# Side-chain swaps in a nanobody against ExbD/TolR

The surface covered by this nanobody lay on the biopolymer transport protein ExbD/TolR from Bacteroidales. It took in one face of a helix, several strands and a short loop, and mixed aromatic and aliphatic side chains with charged and polar ones.

Target sequence: MLLPQGKQQTSAKPLTRVIIDKDLNFYAGFGNEKEQPLQLAELTTFLQACADKEPEMYVALYADESVPYREIVRILNIANENHFKMVLATRPPEEK

Starting nanobody: EVQLVESGGGLVQPGGSLRLSCAASGFTVKDNAMSWVRQAPGKGLEWIGRILPIGITFYNPSLKSLVTISRDNSKNTLYLQMNSLRAEDTATYYCAKLRDVDFKDGRLTPDKDYWGQGTTVTVSS

Every structure and every effect on binding described here was computed by a predictive model, and none was measured. Residues are numbered sequentially along each chain, not by an antibody scheme. Each round made one swap in the parent sequence, meaning the best design up to that point, within one of the binding loops CDR1, CDR2 and CDR3.

## Round 1: p.Ala33Leu

The prediction was that p.Ala33Leu strengthened binding. In CDR1, the binder's alanine had rested against target Gln36. Leucine kept that contact and also reached Pro37, the next residue of the strand. Its longer, branched side chain probably helped by covering part of the nonpolar proline ring. Leu33 was carried forward in the parent sequence.

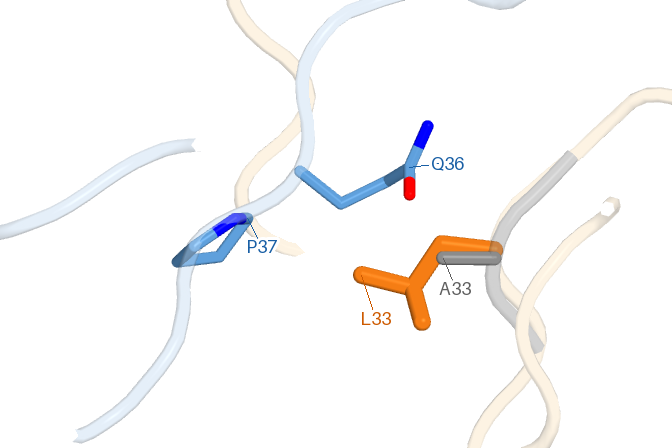
Close-up of p.Ala33Leu with target Gln36 and Pro37, showing the old side chain in gray, the new one in orange and target residues in blue. Throughout, dashed lines are the polar contacts of just the one model drawn; a bond that most other predictions lack is treated as absent in the text.

## Round 2: p.Phe58Gly

The bottom line on p.Phe58Gly was far poorer predicted binding. The binder's Phe58, in CDR2, had lain against Glu42 and Thr45 of the target helix. With glycine, the nanobody could not be placed reliably, so there were no new contacts to read. Removing the ring presumably cost packing surface, and glycine may also have loosened the backbone.

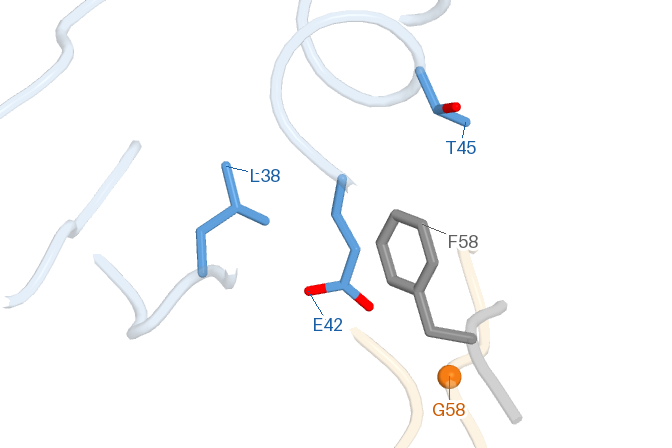
The p.Phe58Gly swap beside target Leu38, Glu42 and Thr45.

## Round 3: p.Ile56Lys

Following p.Ile56Lys, the nanobody was expected to bind much less tightly. Ile56 of CDR2 had covered target Thr45, Phe46 and Ala49, a largely nonpolar stretch of the same helix. The lysine variant gave no dependable complex. A likely reason is that lysine's charged tip needs water or an acidic partner, and this patch offered little of either once covered.

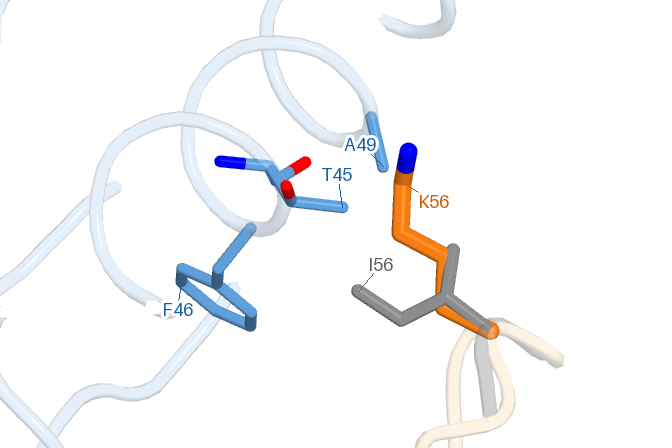
The p.Ile56Lys variant laid onto the earlier design's pose, with target Thr45, Phe46 and Ala49.

## Round 4: p.Ile54Ser

The modelling suggested that p.Ile54Ser weakened binding greatly. The binder's Ile54, also in CDR2, had nestled among target Phe30 on a strand and Phe46, Ala49, Cys50 and Lys53 on the helix. Serine left the binding arrangement uncertain. Being short and polar, it probably could neither fill that mostly hydrophobic space nor find a partner there for its hydroxyl.

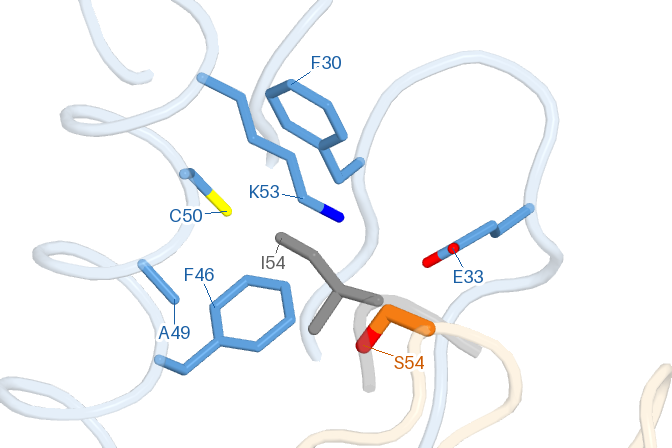
The p.Ile54Ser swap among target Phe30, Glu33, Phe46, Ala49, Cys50 and Lys53.

## Round 5: p.Phe58Thr

For p.Phe58Thr, the computed verdict was much poorer binding. Unlike glycine, threonine kept a side chain where the binder's ring had met target Glu42 and Thr45, yet it too produced no trustworthy structure. Backbone flexibility alone therefore seemed an unlikely explanation for the losses at position 58. Both variants lacked the broad, flat face of phenylalanine.

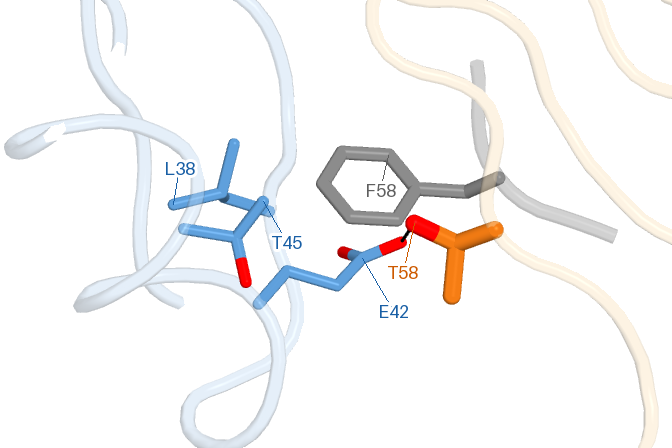
The p.Phe58Thr swap with target Leu38, Glu42 and Thr45.

## Round 6: p.Phe103Val

With p.Phe103Val, the nanobody was predicted to hold the target far more weakly. In the parent sequence, Phe103 of CDR3 had touched the target's strand residues Ile19, Glu35 and Tyr62. No clear docking emerged for valine. Since both side chains are hydrophobic, the loss pointed to a need for reach or aromatic shape.

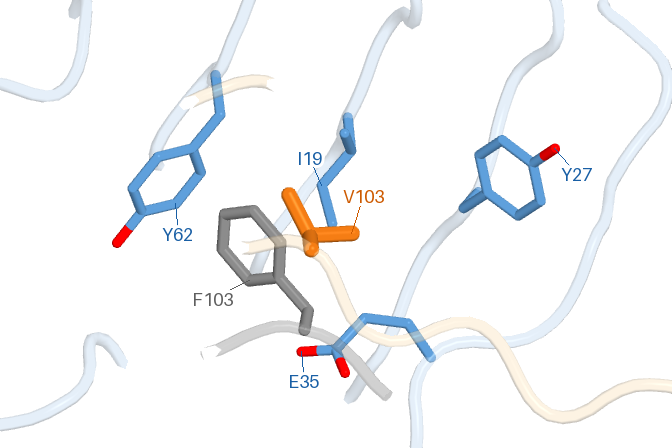
The p.Phe103Val variant laid onto the earlier design's pose, with target Ile19, Tyr27, Glu35 and Tyr62.

## Round 7: p.Gly106Ile

The expectation from the model was that p.Gly106Ile sharply weakened binding. Gly106 of CDR3 had only grazed target Met1, and the isoleucine variant had no reliable placement, so contacts did not explain the result. Glycine allows backbone angles that other residues resist, and the loop may have needed that freedom or lacked room for a side chain.

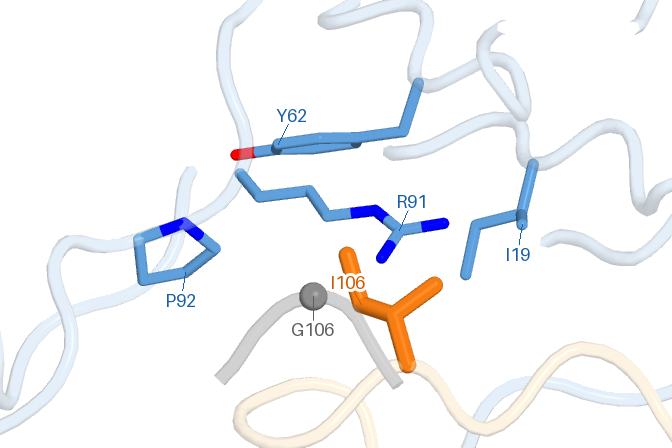
The p.Gly106Ile swap with target Ile19, Tyr62, Arg91 and Pro92.

## Round 8: p.Pro53His

The upshot of p.Pro53His was a large fall in predicted binding. The binder's Pro53 had sat against target Glu33 and Gln36, whereas histidine left the complex unresolved. Proline restricts the backbone and may have held CDR2 in shape, positioning the neighbouring Ile54. A bulkier, more polar ring could have disturbed both that shape and the local fit.

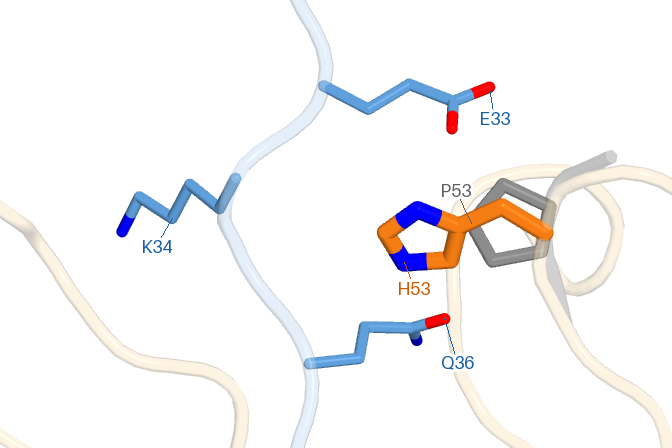
The p.Pro53His swap beside target Glu33, Lys34 and Gln36.

## Round 9: p.Asp102Phe

After p.Asp102Phe, modelled binding was far weaker. Asp102 of CDR3 had formed a salt bridge with target Lys34 in the starting design, but had no consistent target contact once Leu33 was present. The phenylalanine variant could not be positioned with confidence, and the contacts offered no explanation. Possibly a large hydrophobic ring favored a different loop conformation.

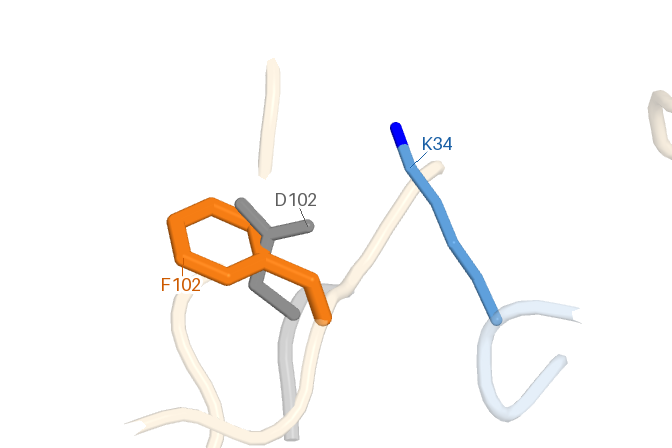
The p.Asp102Phe swap with target Lys34.

## Round 10: p.Arg50Tyr

The prediction was that p.Arg50Tyr weakened binding severely. Arg50 of CDR2 had made a salt bridge with target Glu42 and a hydrogen bond to the backbone of target Pro37. No convincing complex was found with tyrosine. Its hydroxyl can donate a hydrogen bond, but a rigid, uncharged ring probably could not replace both interactions.

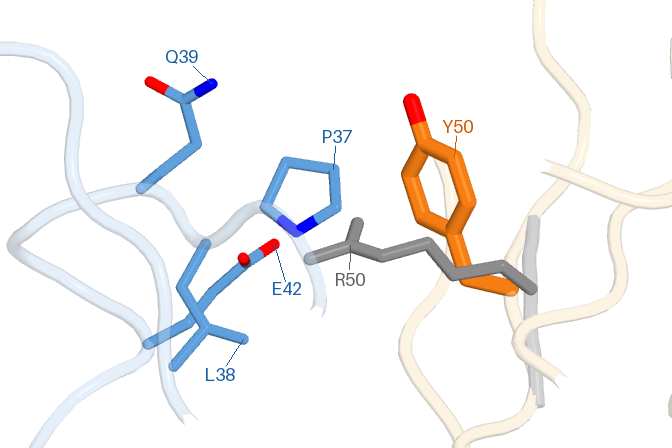
The p.Arg50Tyr variant laid onto the earlier design's pose, with target Pro37, Leu38, Gln39 and Glu42.

## Round 11: p.Ile54Tyr

The bottom line on p.Ile54Tyr was much poorer computed binding. The binder's isoleucine had fitted between target Phe30 and the helix around Phe46, and tyrosine gave no settled arrangement. The ring may have been too large, or its hydroxyl costly to bury. Together with serine, this suggested a site selective for a medium-sized, nonpolar side chain.

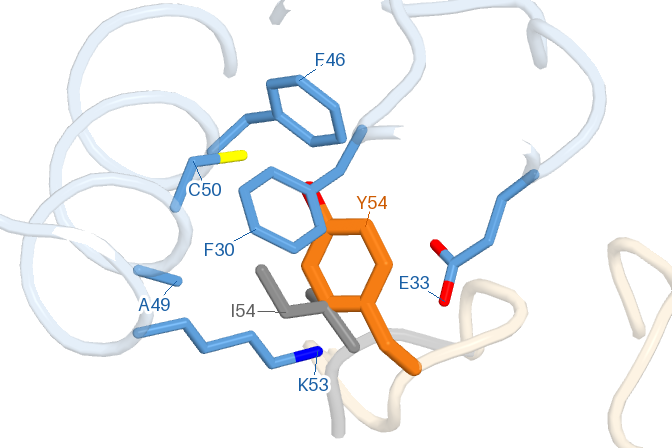
The p.Ile54Tyr swap among target Phe30, Glu33, Phe46, Ala49, Cys50 and Lys53.

## Round 12: p.Gly106Leu

Following p.Gly106Leu, the nanobody was expected to bind far less tightly. Its placement was again doubtful, and glycine's faint contact with target Met1 did not account for that. Leucine branches farther from the backbone than isoleucine, so the shared trouble at this CDR3 position was more plausibly added bulk or lost flexibility than the point of branching.

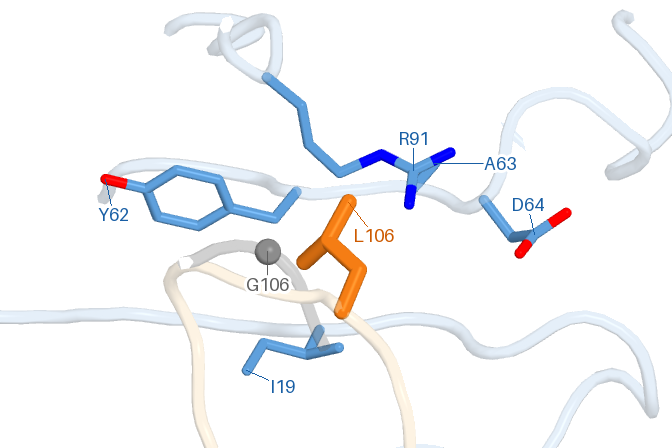
The p.Gly106Leu swap with target Ile19, Tyr62, Ala63, Asp64 and Arg91.

## Round 13: p.Asp102Ser

The modelling suggested that p.Asp102Ser left binding about unchanged. The binder's aspartate had lacked a stable target partner, and serine merely brushed target Lys34. The negative charge thus appeared dispensable, making size or hydrophobicity the likelier problem with phenylalanine. The parent sequence kept Asp102.

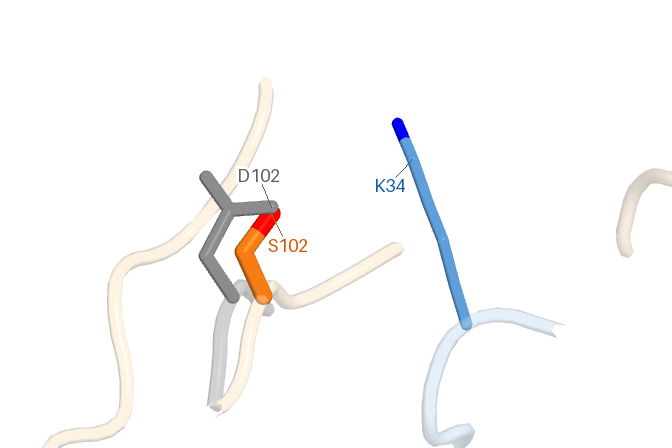
The p.Asp102Ser swap with target Lys34.

## Round 14: p.Asp100Gln

For p.Asp100Gln, the computed verdict was greatly improved binding. Asp100 of CDR3 had formed a salt bridge with Lys34 in the target loop, and the neutral, longer glutamine lay against that lysine instead. Elsewhere, the binder's Val101 gained a backbone-to-backbone hydrogen bond with target Glu35, and its Asp111 came against Lys34. The binder's Lys97 no longer sat near the like charge of Lys34, while its Leu33 lost contact with target Pro37.

The gain probably came from CDR3 settling differently, with backbone pairing and reduced repulsion outweighing the lost contacts. An exposed salt bridge is often worth little, because water already stabilizes both charges. Gln100 joined Leu33 in the parent sequence.

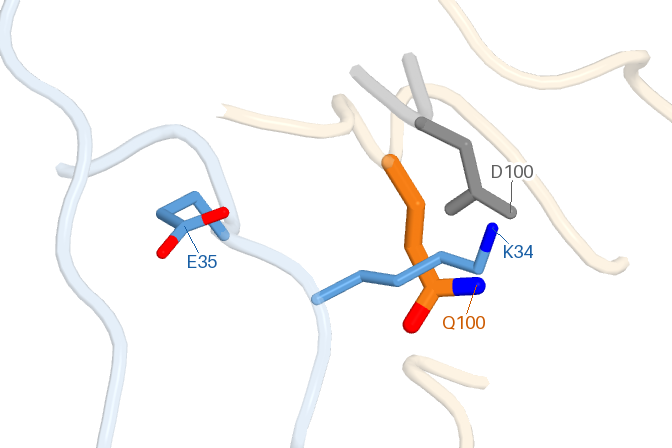
The p.Asp100Gln swap beside target Lys34 and Glu35.

## Round 15: p.Val101Tyr

With p.Val101Tyr, the nanobody was predicted to bind more tightly. Val101 of CDR3 had packed against target Tyr27 and Glu35. Tyrosine met Tyr27 and Pro37 while preserving the backbone hydrogen bond to Glu35. Aromatic rings sit well against both other rings and proline, which may explain the gain.

Nearby, the binder's Gln100 added contact with target Gln36, and its Asp102 no longer lay close to the like charge of Glu35. The binder's Arg99 and Asp111 gave up their packing against target Pro37 and Lys34, respectively. Tyr101 was carried forward.

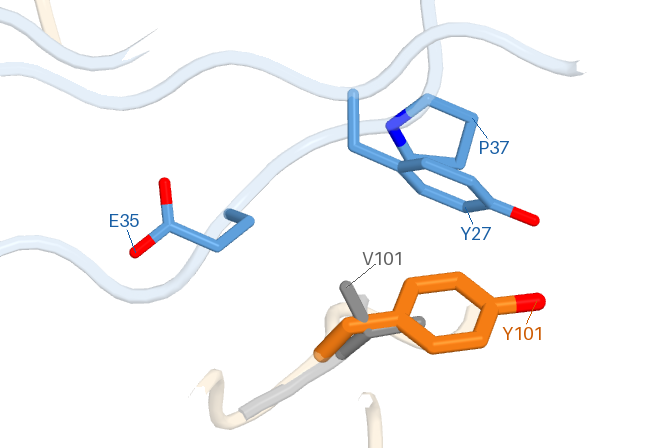
The p.Val101Tyr swap with target Tyr27, Glu35 and Pro37.

## Round 16: p.Arg50Gly

The upshot of p.Arg50Gly was far poorer predicted binding. The binder's Arg50 had still linked target Glu42 and the Pro37 backbone, and without its side chain no credible complex emerged. Both a large and a minimal replacement had now fared badly, suggesting that arginine's charge and hydrogen bonding mattered, even with the altered CDR3.

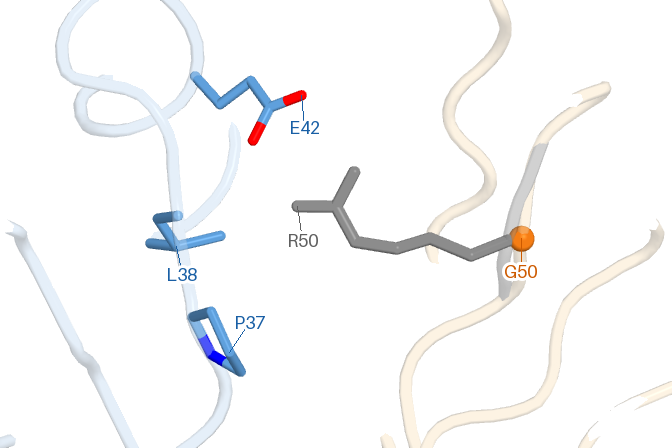
The p.Arg50Gly variant laid onto the earlier design's pose, with target Pro37, Leu38 and Glu42.

## The resulting design: p.Ala33Leu/p.Asp100Gln/p.Val101Tyr

The highest-ranked sequence in the series was: EVQLVESGGGLVQPGGSLRLSCAASGFTVKDNLMSWVRQAPGKGLEWIGRILPIGITFYNPSLKSLVTISRDNSKNTLYLQMNSLRAEDTATYYCAKLRQYDFKDGRLTPDKDYWGQGTTVTVSS

It carried p.Ala33Leu/p.Asp100Gln/p.Val101Tyr, had a confidently modelled interface and was predicted to bind far better than the starting nanobody.

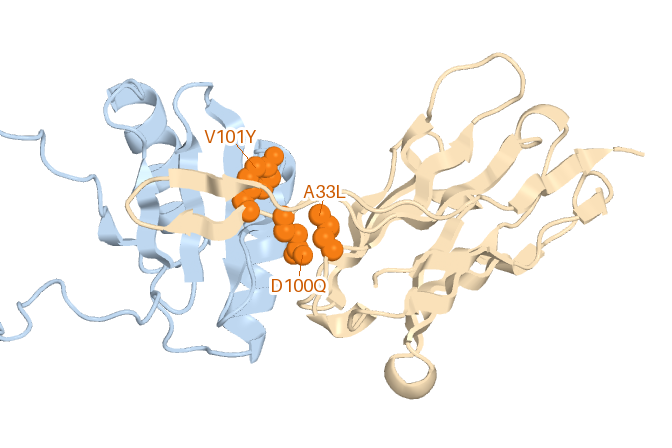
The whole final complex, with the target in pale blue, the binder in pale orange and the side chains that differ from the start as orange spheres.

## What the predictions favored against this target

Along the target helix, the predictions favored a closely fitted CDR2. It placed medium-sized aliphatic side chains at binder positions 54 and 56 around target Phe46, an aromatic ring at 58 against Glu42 and Thr45, and arginine at 50 between Glu42 and the Pro37 backbone. Proline at binder position 53 probably supported that arrangement.

Along the target's strands and loop, they favored neutral glutamine over aspartate at binder position 100, and aromatic rings over valine at 101 and 103, with the backbone of 101 paired to target Glu35. Leucine was preferred to alanine at binder position 33. In the final complex, the binder's Leu52 also touched target Phe46, its Leu108 touched Ile19 and Tyr27, and its Asp111 formed a salt bridge with Lys34, although no swap tested these positions.

The predictions argued against shrinking the binder's contact rings, removing Arg50, replacing Pro53 with histidine, or putting polar or charged groups at 54 and 56. They also disfavored large hydrophobic side chains at 102 and 106, where a small polar residue and glycine, respectively, fared much better despite making little contact with the target.